Substitutions in a minibinder against a hemerythrin-like protein

The target was a hemerythrin-like metal-binding protein from Cyanophyceae, possibly a single domain of it.

Target sequence: MTTTLTNPIACWQEKYLTGNLQVDRQHQQIFEIVNALHEAVVARESIYRLQELLEYLATHTIEHFQSEESLMMAVDYPDYDRHKQNHDRLLSVVDSLLLQIHDCHTVTITTDITQFLTDWLTHHIKGEDRKMIHFLQNRAYSALCSNPN

Starting binder sequence: MSEKEELIERLKAEKDEKSKELSEALGMPGATVDEMYRYFMESDEDGDAFFRGAPDAMQLKIIDELIEVLENQ

Every structure and every effect on binding described here was predicted by computation, not measured.

Trial 1. The binder substitution E65K was expected to reduce affinity greatly relative to the starting design, which served as the first baseline. E65, in the binder's third helix, had rested against the target's loop residue T108. With lysine there, the binder could not be placed on the target with confidence. The charge reversal may have been responsible, but there were no reliable new contacts to show how, and the substitution was dropped.

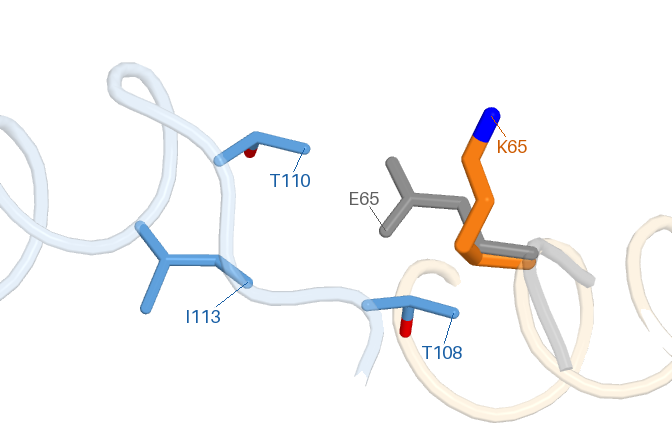
E65K is shown near target T108, T110 and I113, with the variant overlaid on the earlier pose; in the close-ups the old side chain is gray, the new one orange and the target's residues blue. Each close-up shows one of several predicted models, with close polar atoms joined by dashes; the description keeps to bonds found in a majority of the models.

Trial 2. With Q59E+L66E, both in the third helix, the binder was predicted to bind more weakly. Q59 had touched the target's S92 and hydrogen-bonded to its S96, whereas E59 touched and hydrogen-bonded to S92 only. L66 had lain against target Q100 and C104. E66 kept those neighbors but brought a negative charge close to target D103. Repulsion there was a plausible cost, although it could not be separated from the change at 59. New contacts from binder L7, V69 and Q73 to target D103 and C104 did not rescue the pair, and the baseline stood.

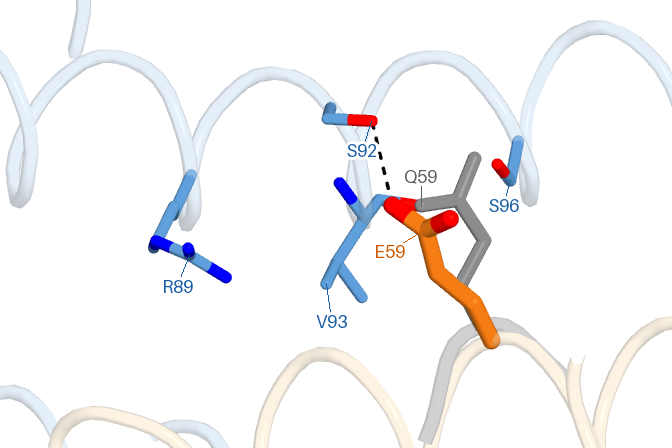
Q59E is shown with target R89, S92, V93 and S96.

Trial 3. I62S+V69F gave a design predicted to bind far more weakly. Binder I62 had been seated against the target's hydrophobic L97 and I113, with a backbone hydrogen bond to target Q100. The small, polar serine still bonded to Q100 but reached neither hydrophobic residue. Farther along the third helix, F69 touched only target T106, where valine had also met T108. Leaving a greasy patch uncovered probably mattered, though either substitution could have contributed. Neither was kept.

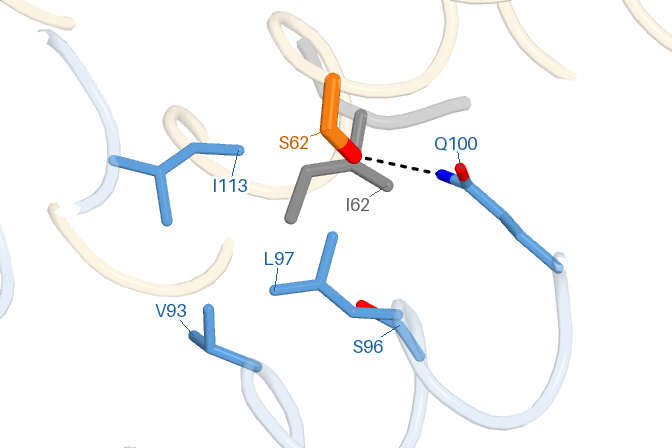
I62S is shown with target V93, S96, L97, Q100 and I113.

Trial 4. The pair D48L+D56S was expected to reduce affinity. Binder D48, in the third helix, had formed a salt bridge with target R82, while D56 had only grazed target R89. Neither replacement held a lasting contact, and the binder settled into a different pose. Leucine cannot pair with an arginine's charge, so the missing salt bridge was a reasonable suspect, but the move made any local explanation uncertain. The baseline was retained.

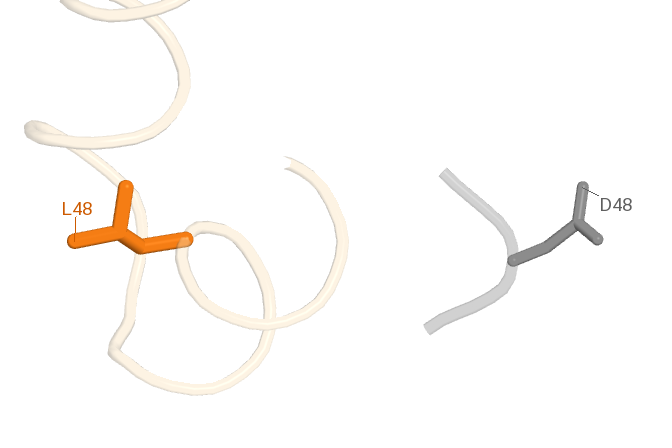
D48L is shown with the old binder overlaid on the new pose, where no target residue lies close enough to be drawn.

Trial 5. D48E+R52W was predicted to leave affinity essentially unchanged. Glutamate, longer than aspartate by one methylene, preserved the salt bridge to target R82. At binder position 52, a passing contact with target R89 gave way to a backbone hydrogen bond with it, while binder F50 lost touch with target D119. The result suggested that either acid could serve at 48, although offsetting effects were possible. The pair was not carried forward.

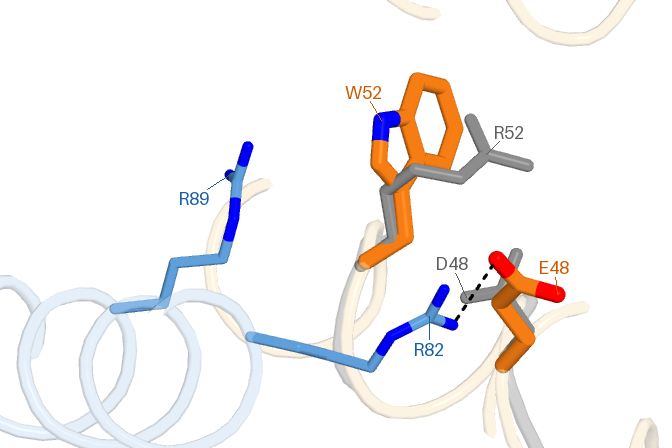
R52W and D48E are shown with target R82 and R89.

Trial 6. After the single substitution F51Y, the design was predicted to bind more weakly. F51, in the third helix, had nestled among the target's N86, W120, H123, H124 and E128. Tyrosine added hydrogen bonds to the backbone of H123 and H124 but lost the contact with W120. Binder K61 now touched target D112, and binder R52 came against the like-charged target R89. Accommodating the hydroxyl apparently drew the ring away from the tryptophan, at a cost the new bonds did not repay. Phenylalanine stayed.

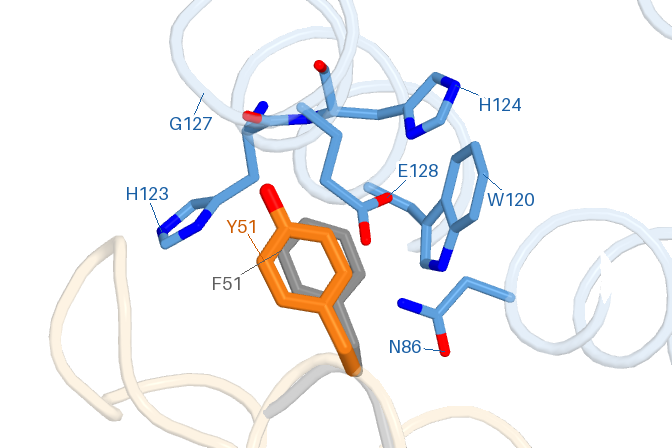
F51Y is shown with target N86, W120, H123, H124, G127 and E128.

Trial 7. For D48N+Q59W, a large reduction in affinity was expected. Asparagine removed the charge that had paired with target R82, and tryptophan put a bulky ring where glutamine had met target S92 and S96. No dependable arrangement of the complex emerged, so the contacts could not show whether lost charge, crowding or both were at fault. Both substitutions were discarded.

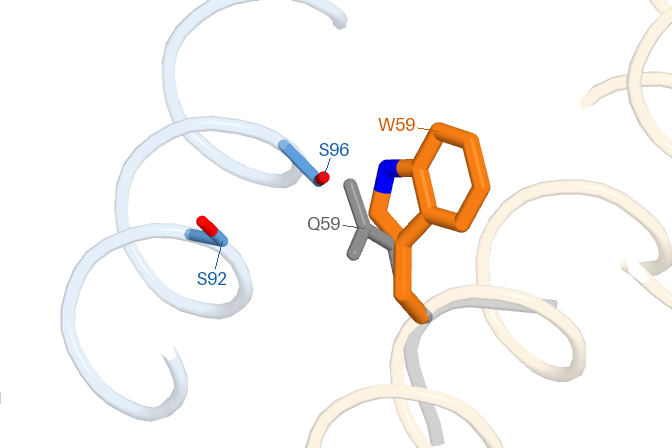
Q59W is shown near target S92 and S96, with the variant overlaid on the earlier pose.

Trial 8. The variant L7F+L70Y was predicted to bind more weakly. These leucines, in the binder's first and third helices respectively, had each just brushed target C104. F7 made no persistent contact, whereas Y70 leaned on C104 and hydrogen-bonded to the backbone of target D103. Binder A54 also came to touch target F116. These mostly added contacts did not account for the decline, and the baseline remained as it was.

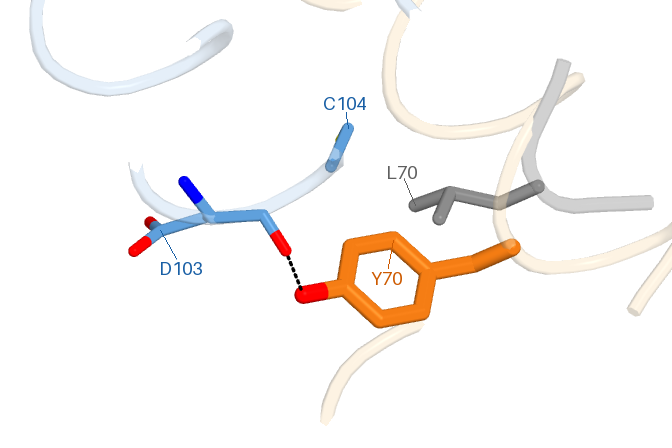
L70Y is shown with target D103 and C104.

Trial 9. E65Y was expected to enhance affinity. Where glutamate had touched only target T108, tyrosine spread across T108, T110 and I113 and hydrogen-bonded to target D112. The site seemed to suit a side chain with a broad nonpolar face and a polar tip, able to cover the threonines and isoleucine while engaging the acid. Lysine had fared badly here in trial 1, so simply removing the negative charge was unlikely to be the explanation. This design became the baseline.

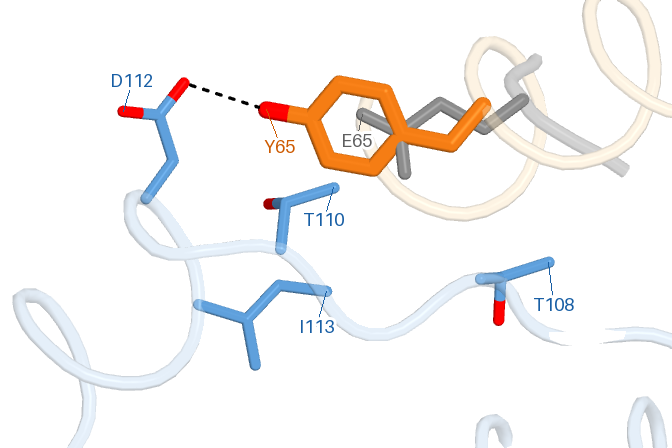
E65Y is shown with target T108, T110, D112 and I113.

Trial 10. Adding Y37D+D44G to that baseline was expected to reduce affinity sharply. Y37, in the binder's second helix, had lain against target F116, and D44, in the loop that follows, had made only marginal contact with target H123. Neither new residue engaged the target consistently, and the pose changed. An aspartate is a poor partner for a phenyl ring, and glycine can loosen a loop, so either might have unsettled the complex. The pair was rejected.

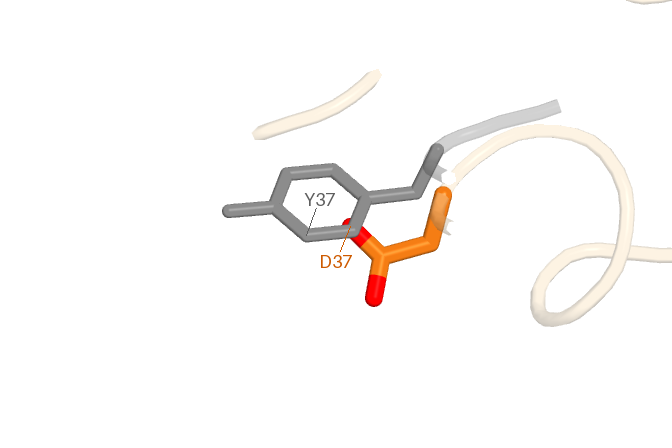
Y37D is shown with the old binder overlaid on the new pose, with no target residue near enough to be drawn.

Trial 11. With F51D alone, the binder was predicted to bind more weakly. Aspartate still touched target N86, W120 and H124, and it made hydrogen bonds to H123 and H124 and a backbone hydrogen bond with W120. It no longer lay against H123 or E128 as the ring had. Elsewhere, binder K61 gained a salt bridge with target D112, and binder Q59 lost its close fit against target S92. As with tyrosine, extra polar bonds seemed a poor exchange for a well-fitted phenyl ring, and F51 was retained.

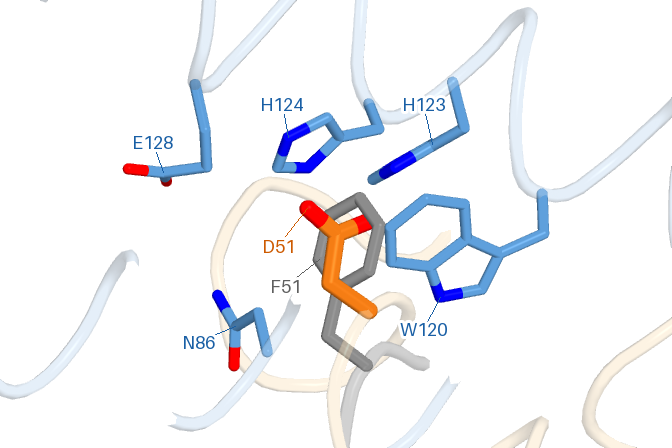
F51D is shown with target N86, W120, H123, H124 and E128.

Trial 12. R52Y+I62Q was expected to reduce affinity. Y52 removed a positive charge from beside target R89, and it touched and hydrogen-bonded to both R89 and target Q85. Q62 still reached target L97 and I113 and added a hydrogen bond to S96. However, binder Q59 lost its own bond to S96, Y65 lost contact with I113, and F51 lost contact with target E128. A polar amide may have suited the hydrophobic patch poorly, in keeping with the serine in trial 3, but position 62 was not changed alone in either case. The baseline held.

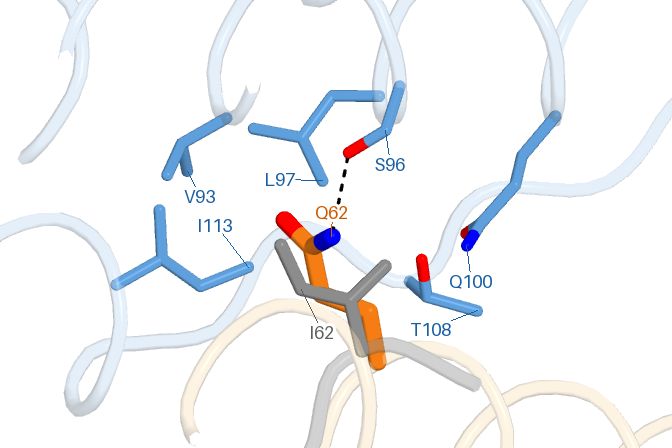
I62Q is shown with target V93, S96, L97, Q100, T108 and I113.

Trial 13. The design carrying D56E+Q59K was predicted to bind more tightly. Binder D56 had hardly reached target R89, and E56 made no stable contact. In the baseline, Q59 had hydrogen-bonded to target S92 and S96 and touched S92 and V93. K59 kept a hydrogen bond to S92 and lay along S92, V93 and S96. Lysine's slender aliphatic stem may have fitted this helical surface well, and glutamate generally favors a helix more than aspartate does, so the gain could not be assigned to either alone. Both joined E65Y in the new baseline.

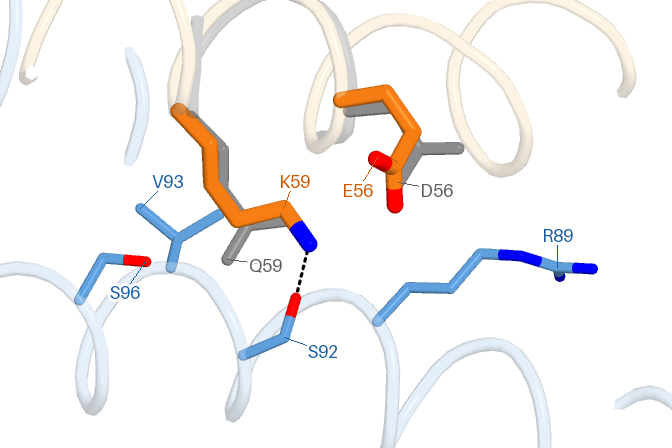
Q59K and D56E are shown with target R89, S92, V93 and S96.

Trial 14. F50Y was expected to reduce affinity. Binder F50, in the third helix, had rested on target W120 and H123. Tyrosine kept both contacts and added a hydrogen bond to the backbone of W120, so the contacts offered no clear explanation. One possibility was that stripping water from the hydroxyl cost more than the bond returned. The substitution was not adopted.

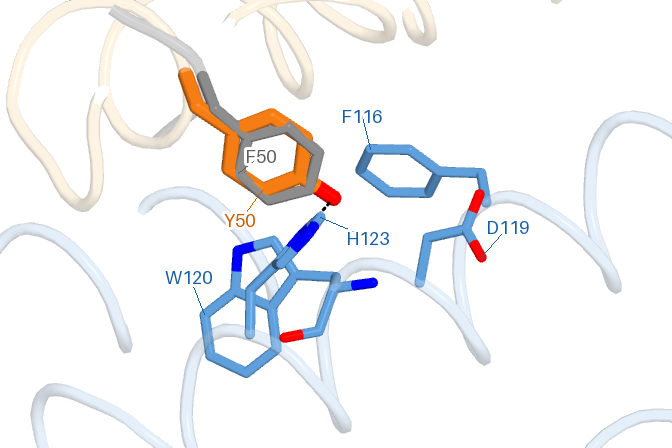
F50Y is shown with target F116, D119, W120 and H123.

Trial 15. Weaker binding was predicted for D44M+F51D. Position 44, in the binder's loop, had no regular contact with the target before or after. D51 gave up the ring's contacts around target W120, H123 and H124, instead forming a salt bridge with target R82 and a backbone hydrogen bond with R89, while sitting near the like-charged E128. Binder E56 gained a salt bridge with R89 and F50 found new contacts, but M41, R52 and V69 lost their hold on target F116, R89 and T108, respectively. Since F51D had been unfavorable alone, it was the likelier cause. The baseline was kept.

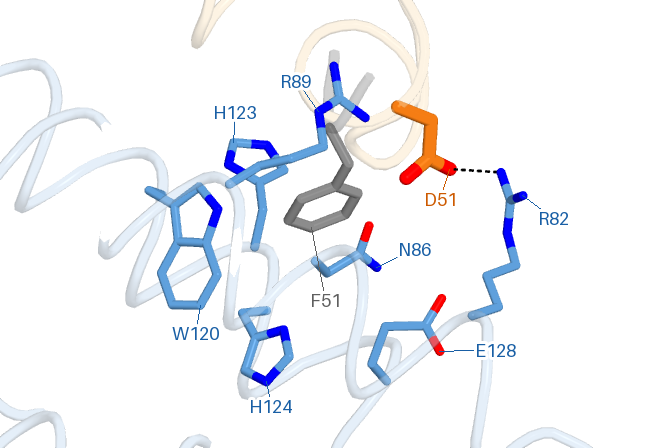
F51D is shown with target R82, N86, R89, W120, H123, H124 and E128.

Trial 16. Combined as F51D+R52L, these neighboring substitutions were expected to reduce affinity. D51 touched target N86 and made hydrogen bonds with H123 and, through the backbone, W120, but it lacked the ring's broad contact and lay close to the negative E128. L52 met target Q85, N86 and R89, where arginine had touched only R89. Binder E56 again paired with R89, and V69 left target T108. The gains around R89 apparently could not make up for the missing phenylalanine, and the pair was set aside.

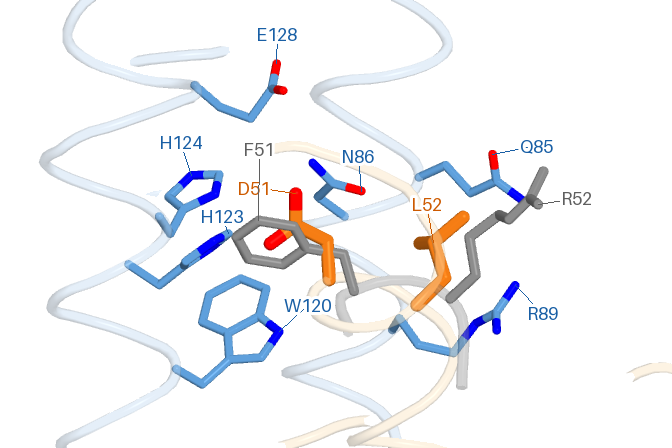
F51D and R52L are shown with target Q85, N86, R89, W120, H123, H124 and E128.

Trial 17. With L66E+V69P, the binder was predicted to bind much more weakly. E66 hydrogen-bonded to target Q100 but lost leucine's contact with C104. P69 only skimmed target T106, where valine had rested on T108. The losses extended along the interface, as binder M41, K59 and I62 parted from target F116, S96 and I113, respectively. Proline lacks the amide hydrogen that a helix relies on and may have distorted the end of the third helix, though L66E had also been part of an unfavorable pair in trial 2. Neither was retained.

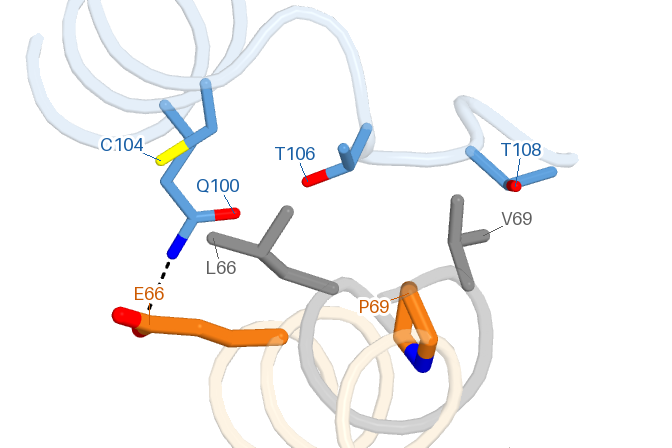
L66E and V69P are shown with target Q100, C104, T106 and T108.

The best design overall was the baseline from trial 13, carrying D56E+Q59K+E65Y. It was predicted to bind far more tightly than the starting design, and its interface was modelled with confidence.

Final binder sequence: MSEKEELIERLKAEKDEKSKELSEALGMPGATVDEMYRYFMESDEDGDAFFRGAPEAMKLKIIDYLIEVLENQ

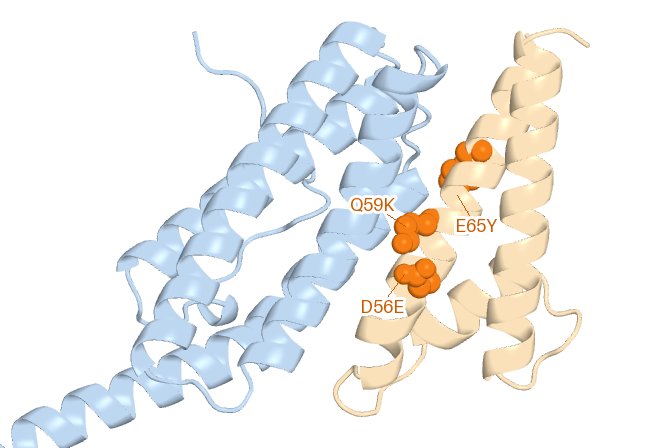
The whole final complex is shown with the target in pale blue, the binder in pale orange and the side chains that differ from the start as orange spheres.

The predictions favored a binder that laid a largely nonpolar face of its third helix along the target. The clearest preferences came from single substitutions. They favored phenylalanine at binder positions 50 and 51, against target W120 and H123, and tyrosine at 65, covering target T110 and I113 and bonding to D112.

Paired substitutions gave softer support for an acid at binder position 48 opposite target R82, lysine at 59 along target S92, V93 and S96 (tested together with glutamate at 56), and isoleucine at 62 against target L97 and I113. They likewise favored keeping leucine at 66 beside target Q100 and C104, valine at 69 by target T108, and tyrosine at 37 on target F116. Binder M41, P55 and M58 also surrounded F116 but were never varied.

The predictions argued against tyrosine at 50 or 51, aspartate at 51 and lysine at 65. Less directly, they disfavored losing the charge at 48, tryptophan at 59, polar residues at 62, an acid at 66 near target D103, and phenylalanine or proline at 69. On this surface, an added hydrogen bond was seldom predicted to help when it came in place of a good nonpolar fit.